# Molecular recognition at a bacterial response regulator receiver domain

The binder covers a surface of this receiver domain where a helix with exposed hydrophobic side chains lies beside a proline-containing loop, with charged residues around the rim. It is a 68-residue minibinder and meets the target mainly through its second helix.

Target sequence: MRKKEDKKRILIVDDDPAILDALRIVLEMEGYEVITLSSTDKIYKEVRSRKPSLILLDIWLPGGIDGTEVTRFIKAQEDLSHISVILISAVSNIRKMFKNSHADDFLAKPFDIDDVIEKANKYL

Starting binder sequence: SEDREIVSILIEITRALIAAVKAILDELAAEEEEDDDEEEERLRRRLEPIYLWLQTILRILERYRAAQ

Predicted complex (target, then binder):
Amino acid sequence: MRKKEDKKRILIVDDDPAILDALRIVLEMEGYEVITLSSTDKIYKEVRSRKPSLILLDIWLPGGIDGTEVTRFIKAQEDLSHISVILISAVSNIRKMFKNSHADDFLAKPFDIDDVIEKANKYL
Amino acid sequence: SEDREIVSILIEITRALIAAVKAILDELAAEEEEDDDEEEERLRRRLEPIYLWLQTILRILERYRAAQ
């Protein structure tokens, strides 16, 4: 029996290019394909065209957009609802916001890189 | 070898920097909101990517050393 091996693809959305670059490098080192976005205007286009298996999504996106609303929209779409979404926030109440969202998990800033890798492995 | 010694020194320095930055971030997270909360938020936003970059550097150095 042969298994097809595909690189799992992660989309990371955050307004800080330093965070995007560092996460991309670490997750690529772990064998993942990584797409980064620093703005919100292309999120749905990139999700539909690149078909990531996991999204790391900052709750507070540029333009005041709420990452939990993006998560709810993705989970409501039949063709996208299988995508795992991990919310990222510096907000002290992230656990409460996570419970009121449709996200699969959360990560608090500042990141422990080992936790980032562990959660990527869990959902991919 | 000299390269292995240099990498070990860089790893120690990087760990110390990670600990120092984490201590500052923990202090900022524990402080109450004050008139300077905008400046504290600006500092936190500057330090968070540095904390992540230092951890990335450490991981690269450890991988390099392990491959020797």
């Amino acid at each position: 029996m042969r298994k097809k091996e595909d690189k799992k693809r992660i989309l990371i959305v955050d307004d800080d290019p330093a965070i995007l670059d560092a996460l991309r490098i670490v997750l690529e080192m772990e064998g993942y394909e990584v797409i980064t976005l620093s703005s919100t205007d292309k999120i749905y286009k990139e999700v539909r065209s690149r078909k990531p298996s996991l999204i790391l999504l900052d709750i507070w996106l540029p333009g005041g957009i709420d990452g939990t609303e993006v998560t709810r929209f993705i989970k409501a779409q039949e063709d996208l609802s299988h995508i795992s979404v991990i919310l990222i926030s510096a907000v002290s109440n992230i656990r409460k916001m996570f419970k009121n969202s449709h996200a699969d998990d959360f990560l608090a800033k500042p990141f422990d890189i080992d936790d980032v890798i562990e959660k990527a492995n869990k959902y991919l | 070898s000299e390269d292995r010694e240099i990498v070990s020194i860089l790893i120690e320095i990087t760990r110390a920097l990670i600990a120092a930055v984490k201590a500052i971030l923990d202090e900022l997270a524990a402080e109450e909101e004050e008139d300077d909360d905008e400046e504290e938020e600006r500092l936190r936003r500057r330090l968070e990517p540095i904390y992540l970059w230092l951890q990335t550097i450490l991981r690269i150095l450890e991988r390099y050393r392990a491959a020797q």

The target's helix presents A18, I19, A22, I25, V26, M29 and E30, while the neighboring stretch runs from K109 through P110, F111 and D112 to I113. All structures and effects on binding described here come from computation, not experiment. Mutations are always in the binder, and the residues they contact belong to the target. Each mutant is compared with the reference, the best design so far, which is initially the starting binder.

## 1. Y51R and R63D

Binder Y51 rests on target P110, while R63 lies against M29 and forms a salt bridge with E30. With both replaced, computed binding goes down. R51 gains a salt bridge to D112 and a hydrogen bond to the F111 backbone, but D63 only grazes M29. The new bonds apparently cannot repay the loss of the ring contact and the E30 pairing.

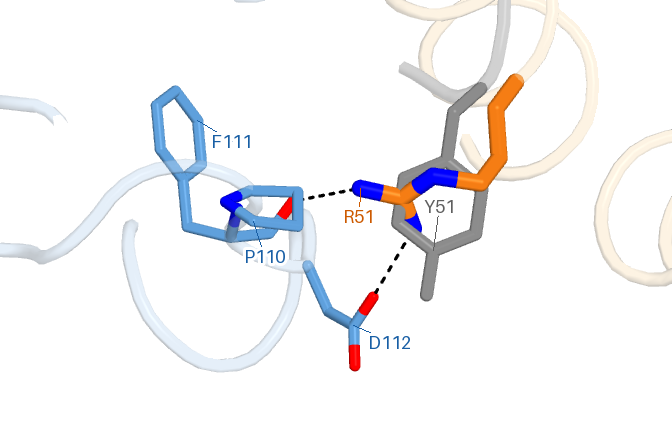
Y51R beside target P110, F111 and D112, with the old side chain gray, the new one orange and target residues blue. Here and below, any dashes link polar atoms that lie close in one sampled model; only those that persist from model to model count as bonds in the text.

## 2. W53E and Q55L

Binder W53 covers target D21, A22 and I25 and hydrogen-bonds to the A18 backbone; Q55 bonds to the backbone of F111 and I113. This mutant comes out far behind in the prediction. It has no reliably modelled binding position, so its contacts cannot be read. Either mutation could be responsible, since neither new side chain can donate a hydrogen bond.

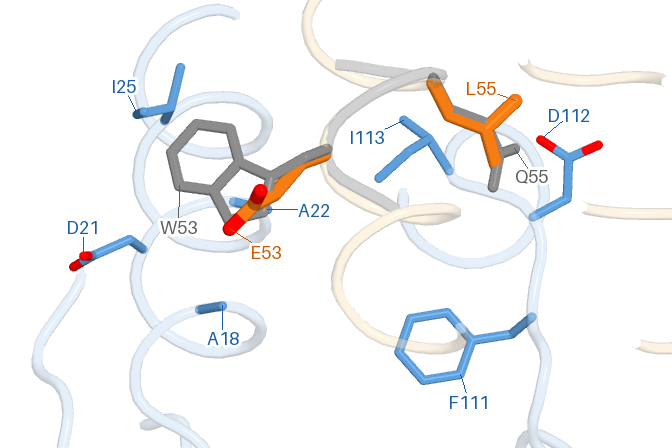
W53E and Q55L with target A18, D21, A22, I25 and F111 to I113.

## 3. R44W and R59Y

Binder R44 has no lasting contact, whereas R59 touches target M29 and I117 and pairs with E30. The modelled interface improves, and this mutant becomes the reference. W44 reaches P110. Y59 lies against V26, M29, E30 and I117, trading the salt bridge for a hydrogen bond to E30. Binder Y51 also gains a hydrogen bond to D112, while R45 loses its salt bridge to D15. Both new rings plausibly bury hydrophobic surface, though their contributions cannot be separated.

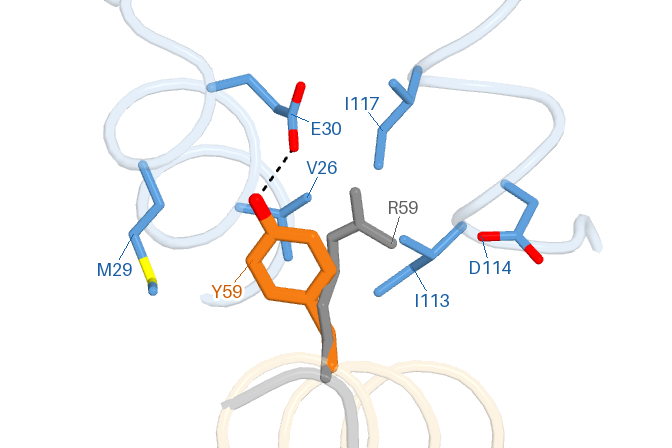
R59Y among target V26, M29, E30, I113, D114 and I117.

## 4. Y51I and R63V

In the new reference, binder Y51 touches target P110 and bonds to D112, and R63 pairs with E30. The two mutations are computed to be unfavorable. I51 makes no persistent contact, and V63 touches M29 without any charge pairing. These short, branched side chains probably lack the reach and polar groups of the originals.

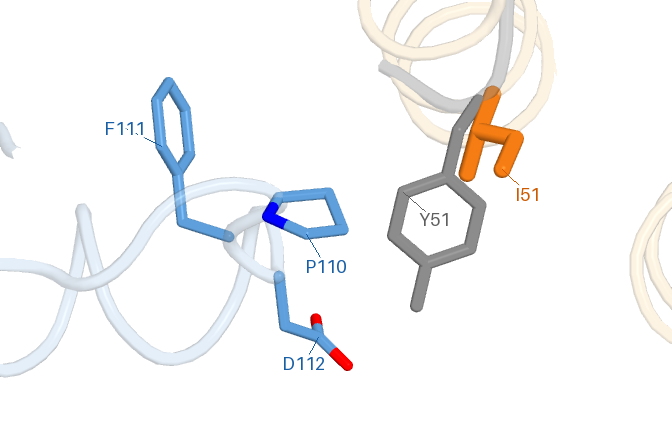
Y51I near target P110, F111 and D112.

## 5. W44N and Y51V

The rings of binder W44 and Y51 both meet target P110, and Y51 also bonds to D112. Replacing them sends computed binding down. Neither N44 nor V51 stays in touch with the target, and a new salt bridge from binder K22 to D112 does not compensate. The proline seems to benefit from aromatic cover.

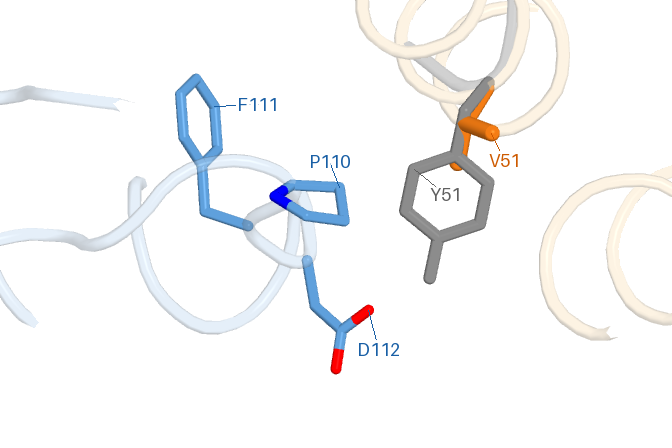
Y51V near target P110, F111 and D112.

## 6. P49F and Y51V

Binder P49 only brushes target D16, A18 and I19, while Y51 engages P110 and D112. The modelled interface deteriorates sharply. F49 reaches A18, but V51 is again out of contact, and binder L25, E48 and L52 lose their hold on P110, K109 and L23, respectively. The drop exceeds that of mutant 5, which shares Y51V, hinting that bulk at 49 disturbs the fit.

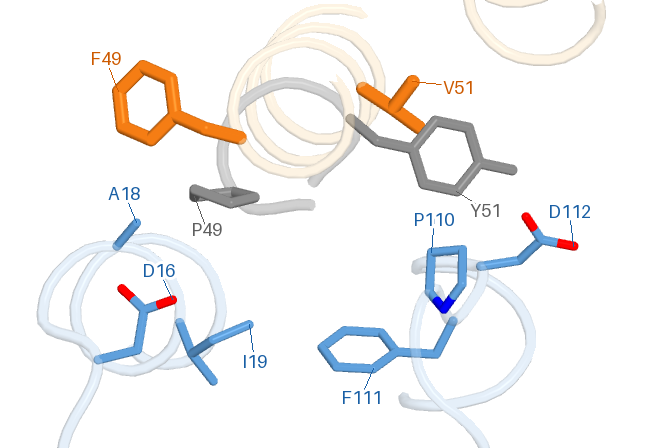
P49F and Y51V with target D16, A18, I19 and P110 to D112.

## 7. L25I and L52A

Binder L25 touches target P110, and L52 nestles among I19, A22, L23, F111 and I113. Computed binding is essentially unchanged, and the reference stays. Binder I25 still meets P110, A52 retains only F111, and W44 picks up A90. The contacts do not readily explain why losing so much of the leucine's packing is tolerated.

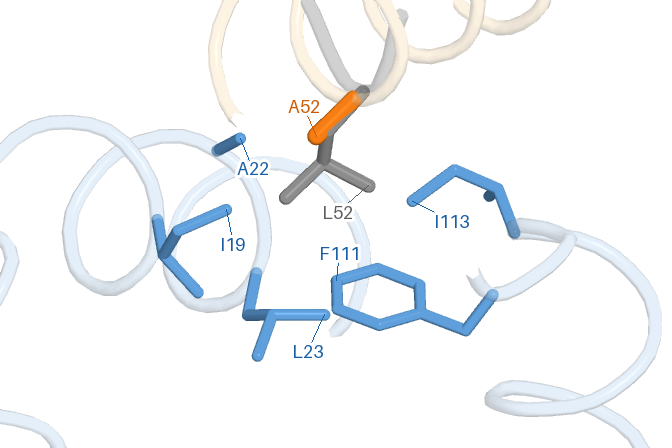
L52A amid target I19, A22, L23, F111 and I113.

## 8. L52F and T56F

Binder L52 occupies that same hydrophobic hollow, and T56 sits against target V26. Together these mutations are computed to be strongly unfavorable. F52 keeps most of the leucine's partners but loses A22; F56 touches target I25 and V26, while binder W53 loses its contact with I25. Two added rings may crowd the center and displace the tryptophan.

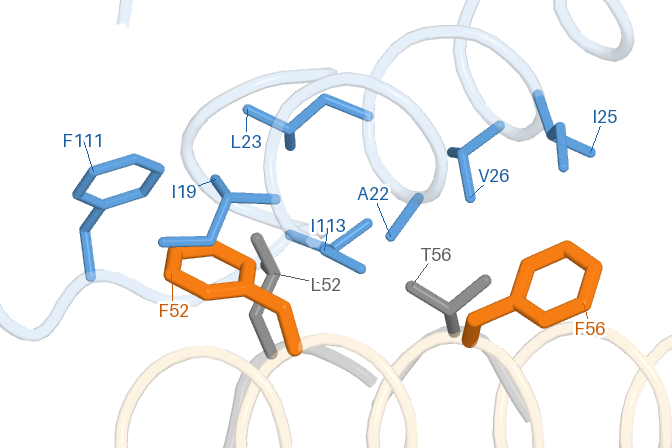
L52F and T56F with target I19, A22, L23, I25, V26, F111 and I113.

## 9. L25V and E48Y

Binder L25 leans on target P110 and E48 on K109. The mutant falls behind in the prediction. V25 loses contact, while Y48 spreads over I19, K109, P110 and F111, and binder Q55 exchanges its bond to the F111 backbone for one to D112. The wider contact may not offset removing a negative charge beside K109 and shortening residue 25.

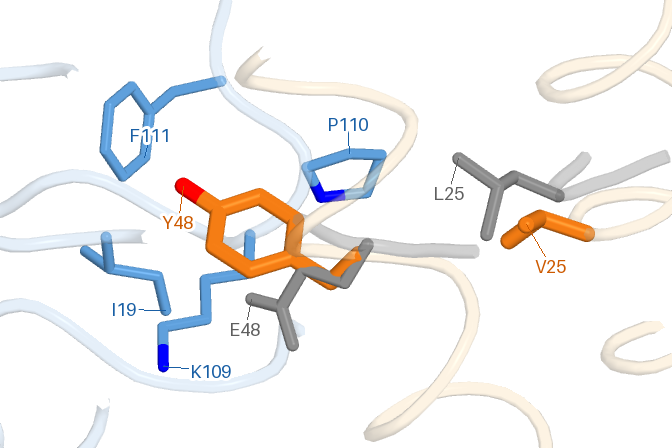
E48Y and L25V with target I19, K109, P110 and F111.

## 10. E48K and I60F

Binder E48 adjoins target K109, and I60 touches M29. Computed binding drops with this pair. F60 extends to target I25 while keeping M29, but K48 brings a positive charge close to K109. Repulsion between the lysines is a likely cost.

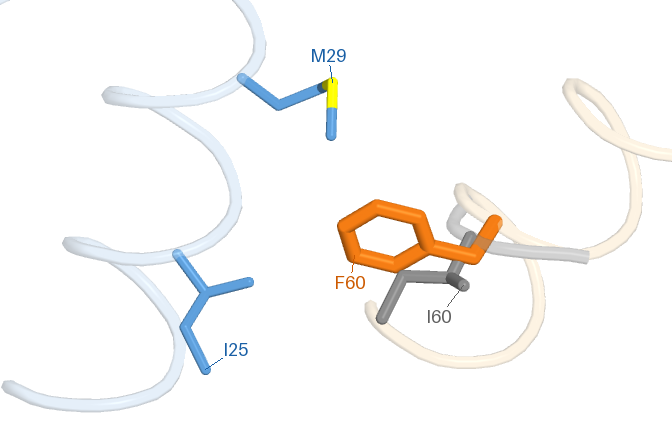
I60F beside target I25 and M29.

## 11. E48K and Y51W

The same lysine now accompanies a change at binder Y51, the partner of target P110 and D112. Here the modelled interface deteriorates severely. K48 has no stable contact, and W51 keeps P110 without the bond to D112. The result is poorer than in mutant 10, so the larger ring may fit badly, although the two mutants also differ at position 60.

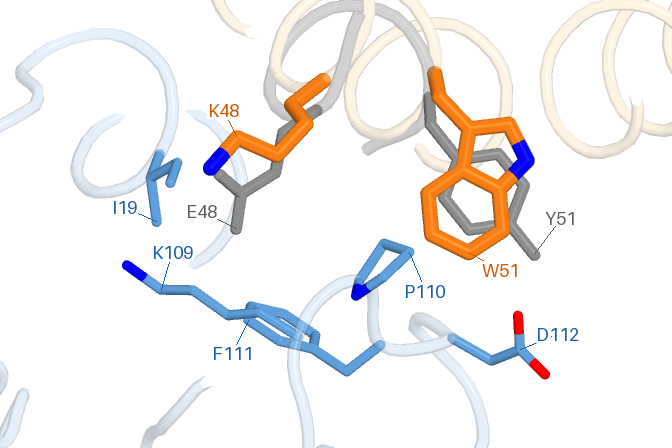
Y51W and E48K with target I19 and K109 to D112.

## 12. E31R and E40A

Neither binder E31, in the first helix, nor E40, in the second, has a persistent target contact. The mutant comes out ahead in the prediction and becomes the reference. R31 and A40 also stay clear of the target, and the only contact gained is between binder P49 and I19. This hardly explains the result; a less negative binder or steadier helices might contribute.

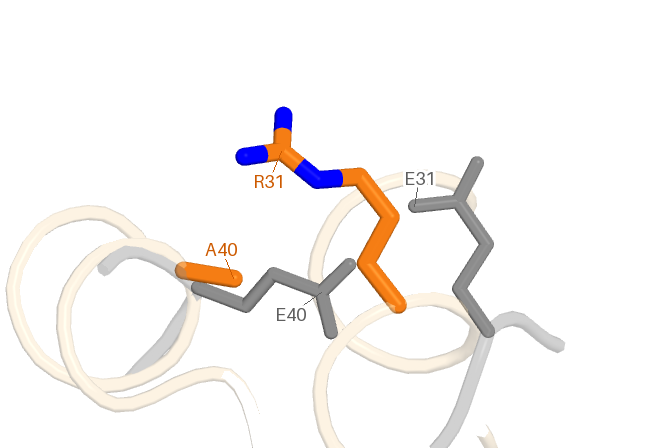
E31R and E40A, with no target residue close enough to be drawn.

## 13. L25I and Q55P

Binder L25 meets target P110, while Q55 touches D112 and I113 and bonds to the F111 and I113 backbone. Computed binding goes down steeply. Binder I25 loses contact, P55 merely touches I113, and Y51 no longer bonds to D112. Since L25I was tolerated in mutant 7, suspicion falls on the proline, which removes the glutamine's hydrogen bonds and can distort a helix.

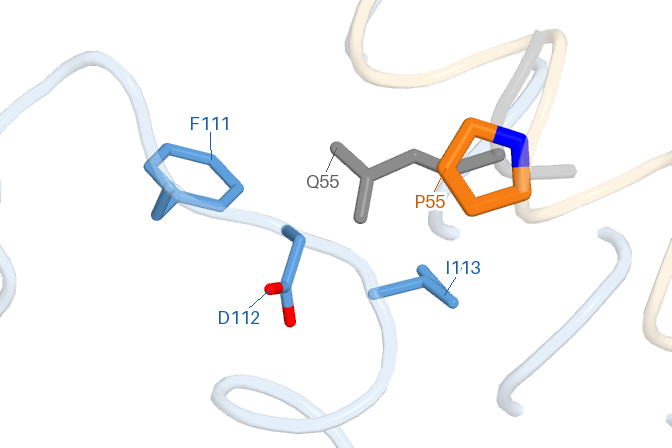
Q55P beside target F111, D112 and I113.

## 14. E41R and Y51F

Binder E41 has no steady partner, whereas Y51 contacts target P110 and D112. The mutant comes out level with the reference in the prediction and is not kept. R41 remains uninvolved, and F51 preserves the P110 contact without the hydrogen bond. The ring therefore appears to matter more than its hydroxyl.

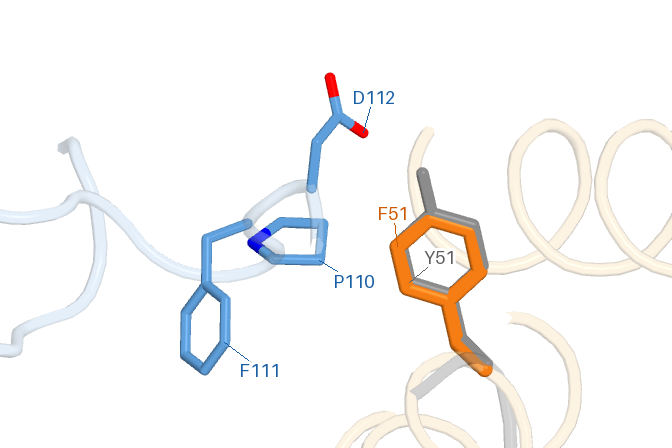
Y51F near target P110, F111 and D112.

## 15. L25Y and R63L

Binder L25 touches target P110, and R63 meets M29 and pairs with E30. The combination is computed to be unfavorable. Y25 keeps P110 and L63 keeps M29, but the E30 salt bridge disappears, as do the contacts of binder P49 with I19 and T56 with target I25. As in mutant 4, a hydrophobic residue seems an inadequate substitute for this arginine.

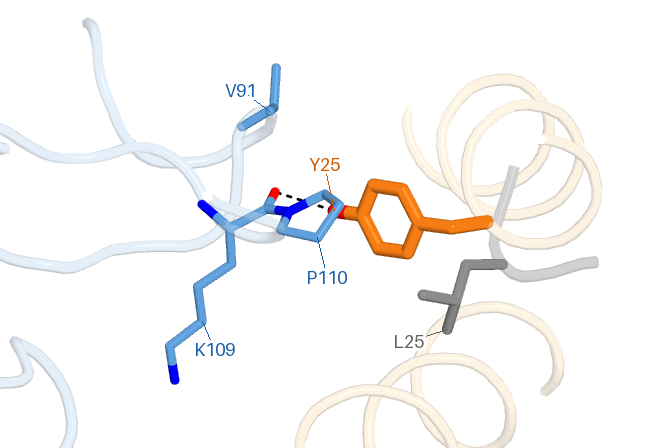
L25Y near target V91, K109 and P110.

## 16. L17R and D26K

Binder L17 and D26 lie in the first helix, without lasting target contacts. Mutating them lowers computed binding. Neither new side chain engages the target; binder K22 leaves P110 and E48 gains I19. These shifts offer no clear explanation, but the result shows that added positive charge is no general recipe.

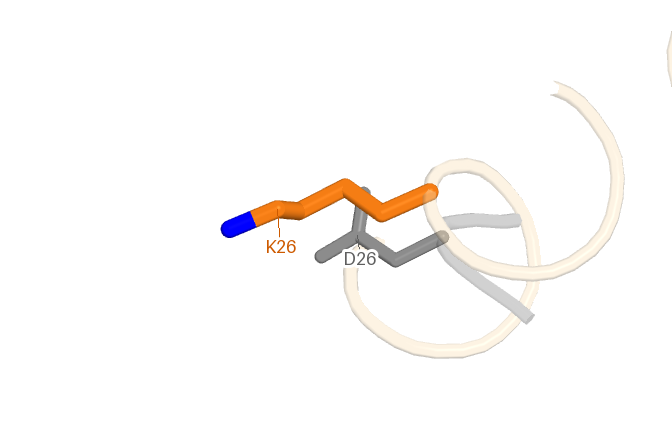
D26K, with no target residue near enough to be drawn.

## 17. P49Y and R63E

Binder P49 rests against target I19, and R63 contacts M29 and E30. The mutant lands far behind in the prediction. Y49 finds no stable partner, and E63 still touches M29 but sets a negative charge beside E30. Binder W44 and E48 both lose K109. Repulsion at one end and a poorly accommodated ring at the other probably combine.

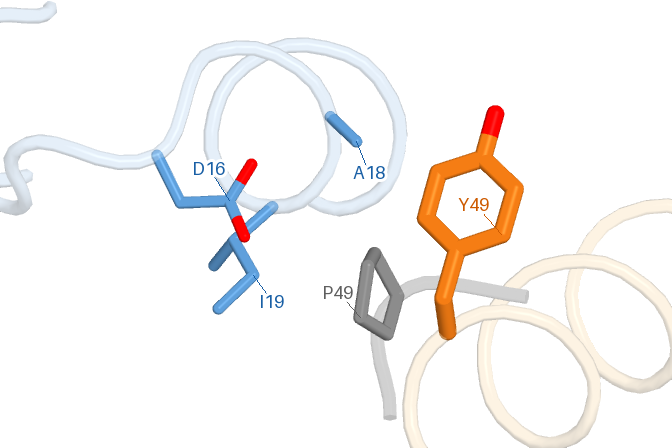
P49Y near target D16, A18 and I19.

## 18. L25F and E48L

Binder L25 and E48 sit against target P110 and K109, respectively. The modelled interface deteriorates markedly. F25 keeps P110, and L48 touches I19, K109 and P110, but binder L52 loses A22 and L23. The bulkier residue 25 may shift the binder, while leucine at 48 offers K109 no complementary charge.

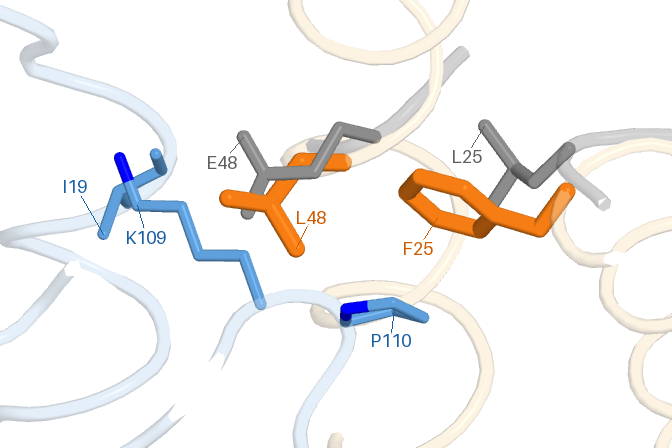
E48L and L25F with target I19, K109 and P110.

## 19. E48R and Y59H

Binder E48 neighbors target K109, while Y59 covers V26, M29, E30 and I117 and bonds to E30. Computed binding falls a long way. R48 places its positive charge against K109. H59 retains V26, M29 and the hydrogen bond but no longer reaches I117. Both repulsion and reduced hydrophobic cover are plausible causes.

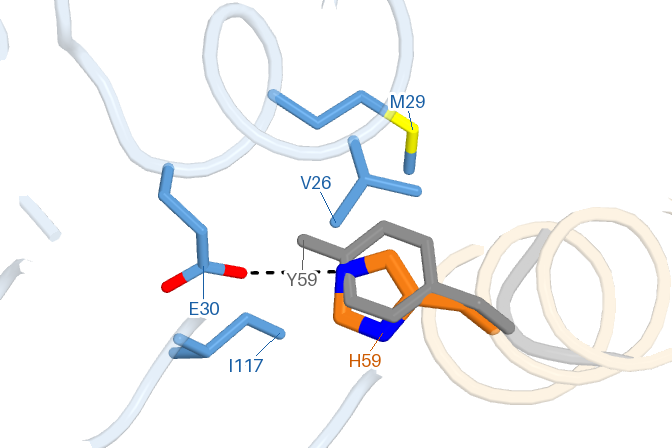
Y59H among target V26, M29, E30 and I117.

## The best design

Mutant 12 is the best overall, carrying R44W and R59Y together with E31R and E40A. It comes out far ahead of the starting binder in the prediction, and its interface is modelled with confidence.

Final binder sequence: SEDREIVSILIEITRALIAAVKAILDELAAREEEDDDEEAERLWRRLEPIYLWLQTILYILERYRAAQ

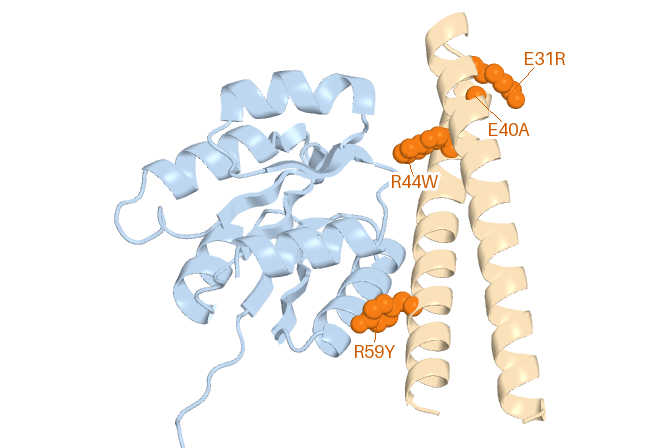
The final complex, with the target pale blue, the binder pale orange and side chains that differ from the start as orange spheres.

## What this target wants from a binder

Because the mutations came in pairs, preferences at single positions are inferences. The predictions favor a hydrophobic center secured by hydrogen bonds: binder W53 along the target's helix from A18 to I25, and Q55 bonding to the backbone of F111 and I113. Between them, position 52 accepts leucine or alanine, and the compact T56 suits target I25 and V26.

Aromatic side chains are favored on the flanks: tyrosine or phenylalanine at binder 51 over target P110, tyrosine at 59 across V26, M29, E30 and I117, and tryptophan at 44, which ends up against K109. Binder L25 adds cover on P110. At the rim, the predictions favor complementary charges, with binder E48 beside target K109 and R63 paired with E30.

They disfavor like charges at those two rim positions, short branched residues at 51, proline at 55, and large rings at 49 or at 52 and 56 together. Additional contacts alone do not ensure better computed binding, and residues away from the interface can move it in either direction.